The target is 5-carboxymethyl-2-hydroxymuconate isomerase from Alphaproteobacteria.

Target sequence: MPHLSLEISDNIAARIDVQELCVRLHEVMVKSGVFPLGGIRVRAHLVSNYVIADAETENGFIDMVLRMGAGRSLADRKMAGQQIFDAATAYLAPLFQKPHFALSFEIRDIDPELSWKKNSIHARLGH

Starting nanobody, numbered sequentially along its chain: QVQLQESGGGLVQAGGSLRLSCAASERTSSVVLFGWFRQAPGREREFLAQIAWENGITYYAESVKDRTTISRDNAKNTVYLEMNNLNADDTGIYFCAAITPRRGGPRLLDIYWGQGTQVTVSS

The two are predicted to dock like this:
Amino acid sequence: MPHLSLEISDNIAARIDVQELCVRLHEVMVKSGVFPLGGIRVRAHLVSNYVIADAETENGFIDMVLRMGAGRSLADRKMAGQQIFDAATAYLAPLFQKPHFALSFEIRDIDPELSWKKNSIHARLGH
Amino acid sequence: QVQLQESGGGLVQAGGSLRLSCAASERTSSVVLFGWFRQAPGREREFLAQIAWENGITYYAESVKDRTTISRDNAKNTVYLEMNNLNADDTGIYFCAAITPRRGGPRLLDIYWGQGTQVTVSS
């Protein structure tokens, strides 16, 4: 069950189409083949309280975390991670024209012993 | 658009194996994933396996991963499902699916289904 979560400072969220970013990242995840289609979830959280680096008002960030099932090879994880990061970087390219934007991304494993799932979307994808 | 035809179903003995084929009716350049599903009598359709067409990367449902293989033959536009060590719970209709991206409109993906092939496991 792959979860791609974005935390976005409000000043950045106001300058981009956050929903379109989520759609583009979802498409990359589908095309990668690494993730079960019915399990993919991409979401963004807007952050209204933050202080970044030297505290200049123009500073903004997007932090991305992918939580995915354990058991994929390091190579598969690196490939999927690079594809996700490249898509984000391409969409967000205008924000890097001024030195006030930080983008980060990491992948974390979901603990197979301490996770529970019930997902009816897998079955509905049949119709 | 994409039309799918499953074959290879039928009666199999418990402990045996199945090998299903899914032939796509057109070039698969727009398809990003193929998947196999099954539906047992009186139950919801169940995901079994998927394969990404371009890179061949697979994903399996946990309940069947130890005895299941999905594969493809690009030259024949065909996807296969092999499952070993069958039991009565494997009885059902097996469906192939093709997933294609669509941007714009209310949906981002189109899913095309085959008609299904019956597999019956006898003891």
């Amino acid at each position: 069950m792959p979860h791609l979560s974005l935390e976005i400072s409000d000043n950045i969220a106001a300058r981009i189409d956050v929903q379109e970013l989520c759609v583009r990242l979802h498409e990359v995840m589908v095309k990668s083949g690494v993730f079960p289609l019915g399990g993919i979830r991409v979401r963004a959280h807007l952050v209204s309280n933050y202080v970044i680096a030297d505290a200049e008002t123009e500073n903004g960030f997007i932090d991305m975390v992918l939580r995915m099932g354990a058991g994929r090879s390091l190579a598969d994880r690196k490939m999927a991670g690079q594809q996700i990061f490249d898509a984000a970087t391409a969409y967000l390219a205008p924000l890097f024209q001024k030195p006030h934007f930080a983008l980060s991304f990491e992948i974390r494993d979901i603990d197979p012993e301490l996770s529970w799932k019930k997902n009816s979307i897998h079955a509905r994808l049949g119709h | 658009q994409v039309q799918l035809q499953e074959s290879g179903g039928g009666l199999v003995q418990a402990g045996g194996s199945l090998r299903l084929s899914c032939a796509a009716s057109e070039r698969t350049s727009s398809v990003v994933l193929f998947g196999w599903f099954r539906q047992a009598p009186g139950r919801e359709r169940e995901f079994l396996a998927q394969i990404a067409w371009e890179n061949g990367i697979t994903y399996y449902a946990e309940s069947v991963k130890d005895r299941t293989t999905i594969s493809r033959d690009n030259a024949k536009n065909t996807v296969y499902l092999e499952m070993n060590n069958l039991n009565a719970d494997d009885t059902g209709i097996y469906f192939c699916a093709a997933i294609t991206p669509r941007r714009g409109g209310p949906r981002l993906l189109d899913i095309y289904w085959g008609q299904g092939t019956q597999v019956t496991v006898s003891s």

All structures and binding effects here are computed estimates, untested by experiment.

Does mutating the binder's isoleucine 99 to leucine, proline 101 to threonine, arginine 103 to asparagine and leucine 109 to valine improve, impair or maintain binding? It likely impairs it greatly. In the parent, the best design so far, Ile99 and Leu109 of CDR3 rest against the target's Leu37. The mutant cannot be placed reliably, so disturbed hydrophobic packing is only a possible cause.

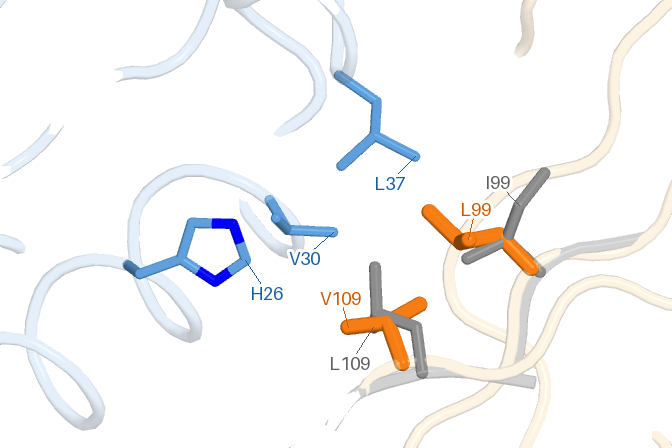
Isoleucine 99 to leucine and leucine 109 to valine near the target's Val30 and Leu37, with old side chains gray, new ones orange and target residues blue. Here and below, any dashes link polar atoms that lie close in one sampled model; the description keeps to bonds found in a majority of the models.

Does changing valine 32 to leucine, leucine 33 to phenylalanine, proline 101 to isoleucine and isoleucine 111 to leucine cost any binding? Yes, a large loss is predicted. The parent's Val32 and Leu33, in CDR1, meet the target's Lys31 and Val30, while Ile111 meets its Leu125. Keeping these positions hydrophobic does not preserve a dependable pose.

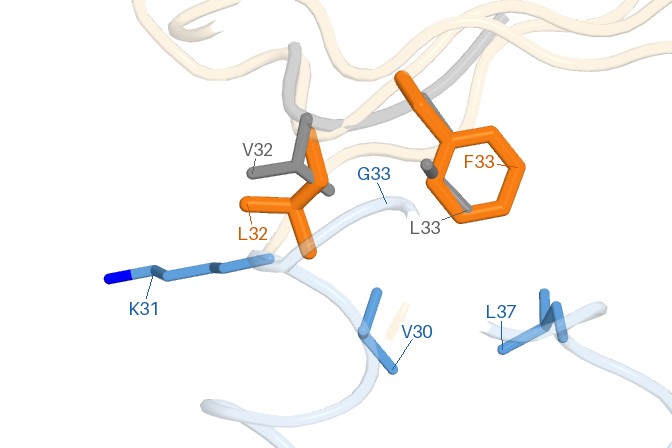
Valine 32 to leucine and leucine 33 to phenylalanine near the target's Val30 and Lys31.

With alanine 52 to glutamine, threonine 58 to leucine, tyrosine 59 to aspartate and proline 101 to lysine, is the target bound less or more avidly? Far less avidly, by prediction, with no settled pose. The parent's Tyr59, in CDR2, lies against the target's Pro36. Aromatic rings suit proline, and aspartate offers no comparable surface, which may contribute.

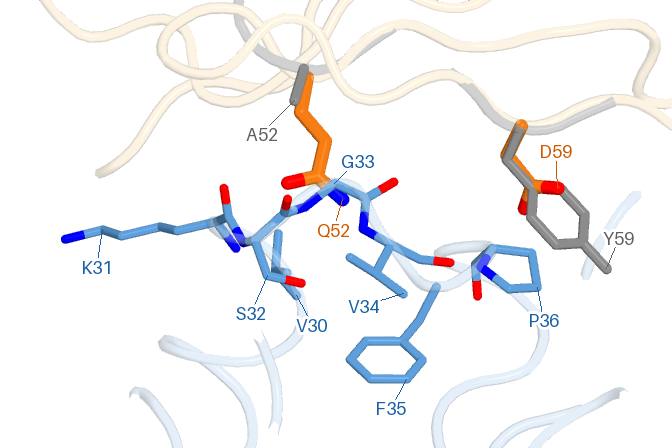
Alanine 52 to glutamine and tyrosine 59 to aspartate, overlaid on the parent's pose, along the target's Val30 to Pro36.

Does binding rise after alanine 52 to glycine, isoleucine 57 to leucine and tyrosine 59 to alanine? No, it is predicted to fall, and the pose becomes uncertain. The parent's Ile57 nestles against the target's Gly33, Val34 and Met79. Leucine branches differently and may fit less well, while alanine removes the neighboring ring.

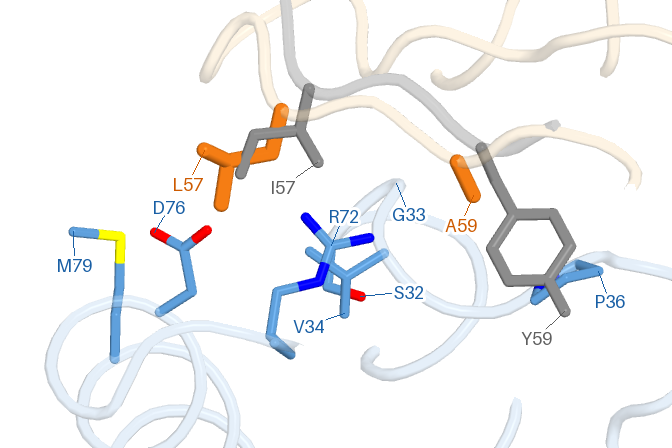
Isoleucine 57 to leucine and tyrosine 59 to alanine near the target's Val34, Pro36 and Met79.

Do leucine 33 to tryptophan, threonine 58 to aspartate, tyrosine 59 to lysine and leucine 109 to tryptophan make the binder less sticky? Yes, much less in the model, which finds no convincing placement. The tryptophans may crowd the target's Val30 and Leu37. The binder's Thr58 bonds to target Arg72 through its backbone, so aspartate need not add a salt bridge.

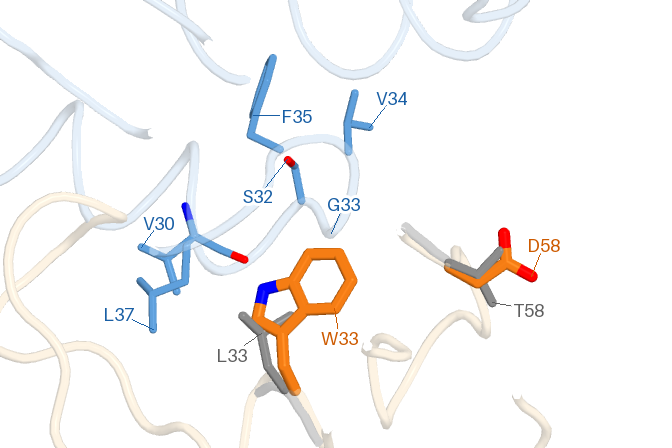
Leucine 33 to tryptophan and threonine 58 to aspartate, overlaid on the parent's pose, near the target's Val30 and Val34.

What do alanine 52 to methionine, threonine 58 to valine and arginine 103 to lysine do to binding? They are predicted to weaken it sharply, leaving the pose unresolved. The parent's Ala52 only grazes the target's Lys31 to Gly33, but methionine may need more room than exists there.

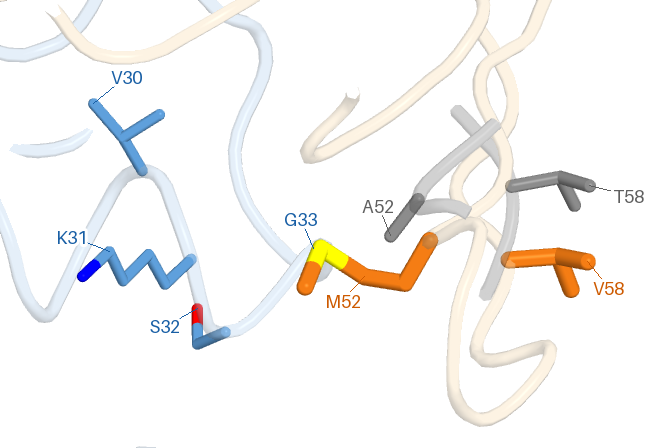
Alanine 52 to methionine and threonine 58 to valine near the target's Lys31 to Gly33.

Do asparagine 55 to isoleucine, isoleucine 57 to tryptophan and tyrosine 59 to tryptophan improve, impair or maintain binding? They likely impair it severely, and no trustworthy pose emerges. The parent's Asn55 hydrogen-bonds to the backbone of target Ser32, which an isoleucine side chain cannot do. The added bulk may also obstruct CDR2.

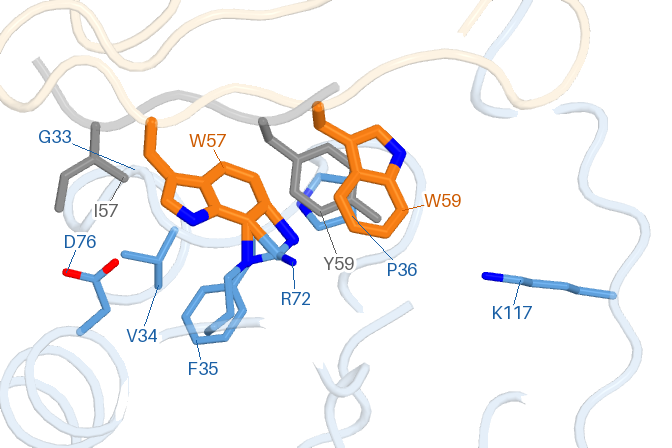
Isoleucine 57 and tyrosine 59 to tryptophan near the target's Val34, Pro36 and Arg72.

Is there a cost to leucine 33 to glycine, isoleucine 57 to glutamine and leucine 109 to isoleucine? Yes, a heavy predicted one, with the placement in doubt. Glycine removes the side chain facing the target's Val30, and polar glutamine seems ill suited to its Val34 and Met79.

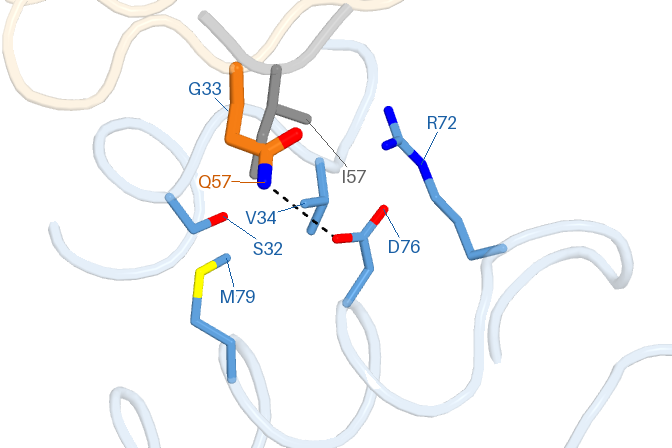
Isoleucine 57 to glutamine near the target's Gly33, Val34 and Met79.

Does the mutant with leucine 33 to valine, glutamine 50 to leucine and arginine 103 to tryptophan bind less or more avidly? Much less avidly, the model suggests, without settling on a pose. The parent's Gln50, in CDR2, hydrogen-bonds to the target backbone at Phe35 and Leu37. Leucine could leave those polar groups covered but unpartnered.

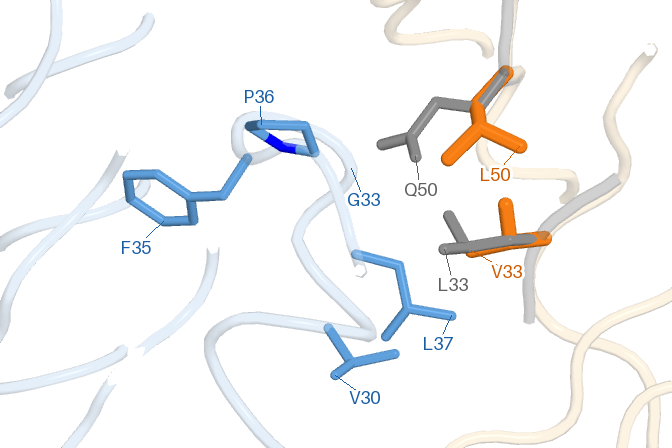
Glutamine 50 to leucine and leucine 33 to valine, overlaid on the parent's pose, near the target's Phe35 and Leu37.

Does binding rise with valine 32 to glutamate, glutamine 50 to leucine, isoleucine 57 to glutamine and tyrosine 59 to tryptophan? No, computed binding falls steeply and the pose is unreliable. Glutamate might pair with the target's Lys31, but CDR2 gives up both the amide at 50 and the hydrocarbon at 57.

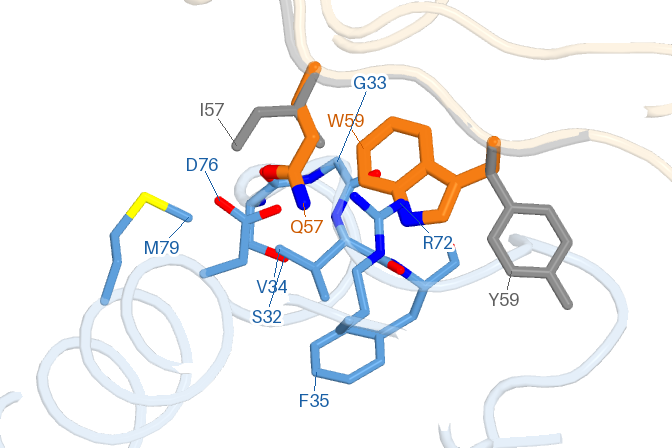
Isoleucine 57 to glutamine and tyrosine 59 to tryptophan, overlaid on the parent's pose, near the target's Val34 and Arg72.

Is the binder less sticky with leucine 33 to isoleucine, isoleucine 57 to phenylalanine, threonine 58 to alanine and leucine 108 to phenylalanine? Yes, far less by prediction, with no clear pose. Rings replace the aliphatic side chains that meet the target's Val34 and Val23, and may fit poorly.

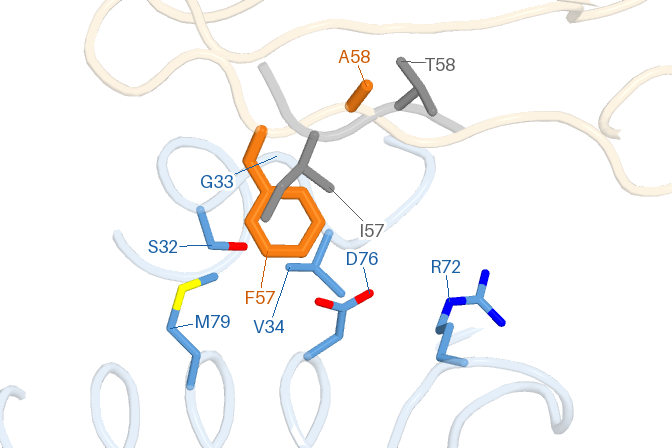
Isoleucine 57 to phenylalanine and threonine 58 to alanine near the target's Val34 and Met79.

What do isoleucine 57 to valine, proline 101 to leucine and proline 106 to aspartate do to binding? They strengthen predicted binding, and this mutant becomes the parent. Val57 keeps the target's Gly33 and Val34 but slips from Met79. Unlike the proline, Leu101 lies steadily against helical Glu27 and Lys31 of the target, whose side-chain stems offer nonpolar surface. That plausibly helps, though no mutation is tested alone. Position 106 makes no lasting contact either way.

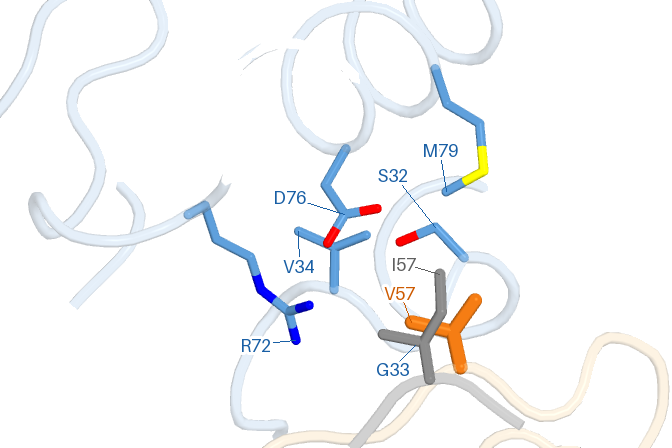
Isoleucine 57 to valine near the target's Gly33, Val34 and Met79.

Do phenylalanine 34 to tyrosine, isoleucine 99 to valine, threonine 100 to aspartate and aspartate 110 to threonine improve, impair or maintain binding? They likely improve it, and all carry into the next parent. Val99 still meets the target's Leu37, and the other mutated positions stay out of steady contact. The binder's Leu33, Leu101 and Leu109 actually loosen from target Val30, Lys31 and Leu37 respectively, so the contacts do not explain the gain.

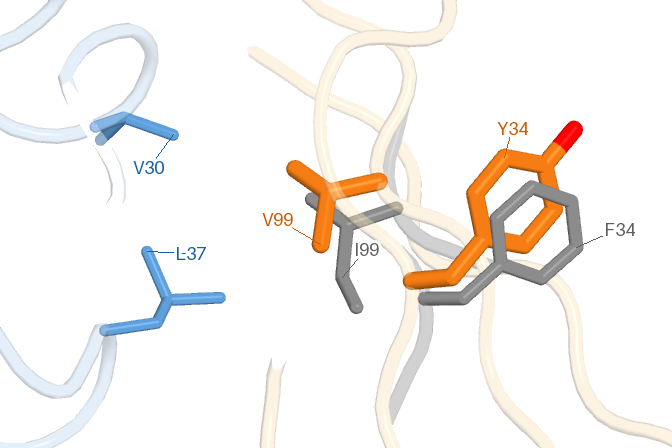
Isoleucine 99 to valine and phenylalanine 34 to tyrosine near the target's Val30 and Leu37.

Do asparagine 55 to tyrosine, tyrosine 59 to leucine, leucine 109 to glutamine and isoleucine 111 to phenylalanine cost anything? Yes, much predicted binding is lost. Tyr55 trades the hydrogen bond to target Ser32 for packing around Lys31, Ser32 and Gln83. Leu59 keeps the target's Pro36, Gln109 remains peripheral, and Phe111 shifts from its Leu125 to Leu37. The binder's Arg45 also releases target Gly126, and Gln50 loses its bond to Leu37. The new packing apparently cannot offset these losses.

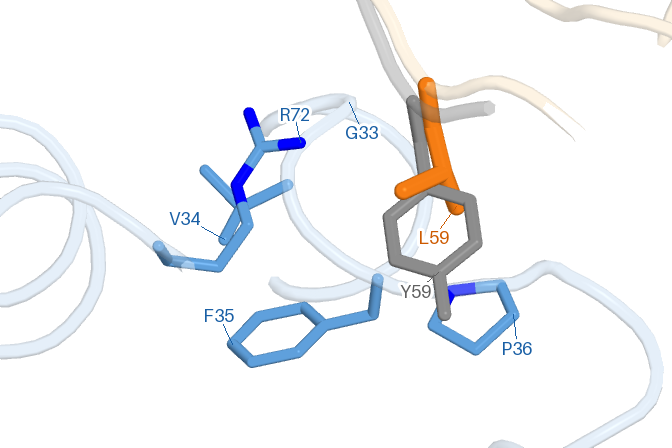
Tyrosine 59 to leucine near the target's Val34 and Pro36.

With glutamine 50 to arginine, alanine 52 to serine and isoleucine 111 to phenylalanine, is binding less or more avid? Less avid, in the model. Arg50 keeps the bond to the target's Phe35 backbone and reaches His127, but drops Gly33 and Leu37. Ser52 gains a bond to target Lys31's backbone, and Phe111 stays on Leu125. In the framework, Glu44 and Arg45 leave the target's Ala123 and Gly126 as Phe37 and Phe47 settle on Gly126. Leu33 also gains target Leu37, yet the original network seems the better match.

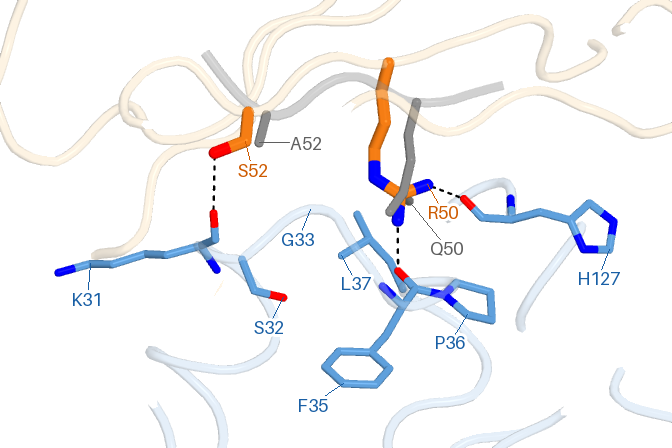
Glutamine 50 to arginine and alanine 52 to serine near the target's Lys31, Phe35 and His127.

Does binding rise after valine 32 to aspartate, asparagine 55 to tryptophan and tyrosine 59 to threonine? No, the prediction drops sharply. Asp32 still touches the target's Lys31, which Leu101 regains. Thr59 keeps target Pro36 and adds hydrogen bonds to Gly33, Val34 and Arg72. Trp55, however, loses the bond to target Ser32 and only brushes Lys31 and Gln83. That loss may matter, and added contacts evidently guarantee nothing.

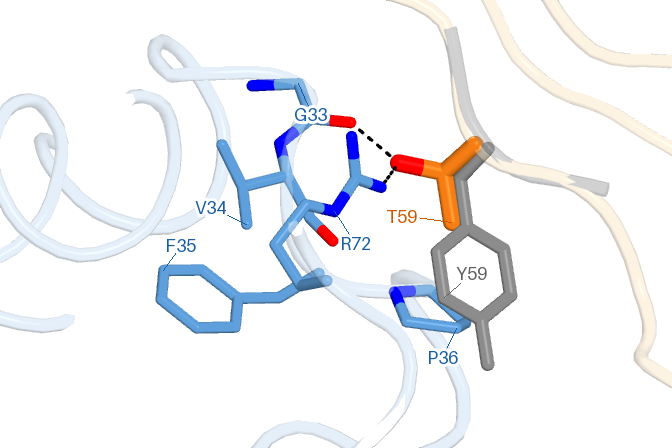
Tyrosine 59 to threonine near the target's Val34, Pro36 and Arg72.

Do leucine 33 to tyrosine, asparagine 55 to serine, tyrosine 59 to tryptophan and valine 99 to methionine make the binder less sticky? Yes, far less by computation, with no credible pose. Serine may fall short of the target's Ser32, while the larger side chains may crowd its Pro36 and Leu37.

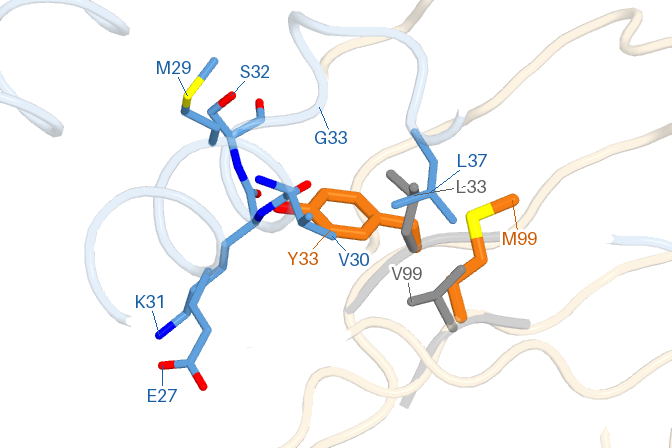
Leucine 33 to tyrosine and valine 99 to methionine, overlaid on the parent's pose, near the target's Val30 and Leu37.

The best design is therefore the last parent, which differs from the start by Tyr34, Val57, Val99, Asp100, Leu101, Asp106 and Thr110. It is predicted to bind far better, with a moderately confident interface: QVQLQESGGGLVQAGGSLRLSCAASERTSSVVLYGWFRQAPGREREFLAQIAWENGVTYYAESVKDRTTISRDNAKNTVYLEMNNLNADDTGIYFCAAVDLRRGGDRLLTIYWGQGTQVTVSS

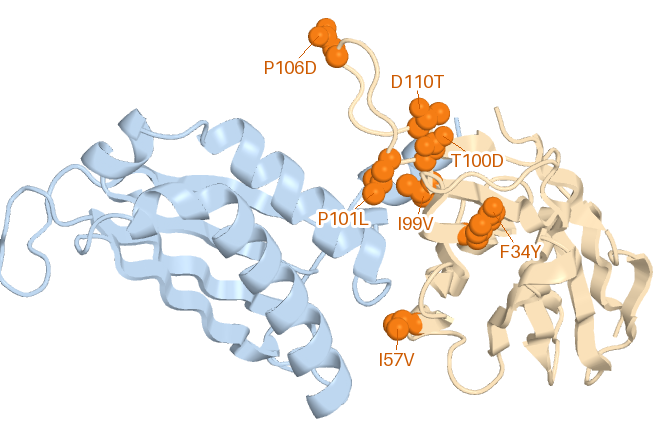
The final complex, target pale blue and binder pale orange, with side chains that differ from the start as orange spheres.

So what does this target want? Along its Ser32 to Leu37 stretch, the predictions favor hydrogen-bonding amides at binder positions 50 and 55 and tyrosine at 59 against Pro36. They favor compact, beta-branched valines at 57, which in the final model meets target Gly33, Val34 and Met79, and at 99, against Leu37. The backbone of the binder's Thr58 holds target Arg72.

On the helix from Glu20 to Lys31, they favor aliphatic side chains at binder positions 32, 101 and 108, with Arg103 forming salt bridges to the target's Glu20 and Glu27. The target's C-terminal residues are held by Ile111 and the framework's Glu44, Arg45 and Trp113.

The predictions disfavor mutants that replace Gln50, Asn55 or Tyr59, or put bulky rings at 33, 55 or 57. Because mutations always come in groups, these preferences remain inferences.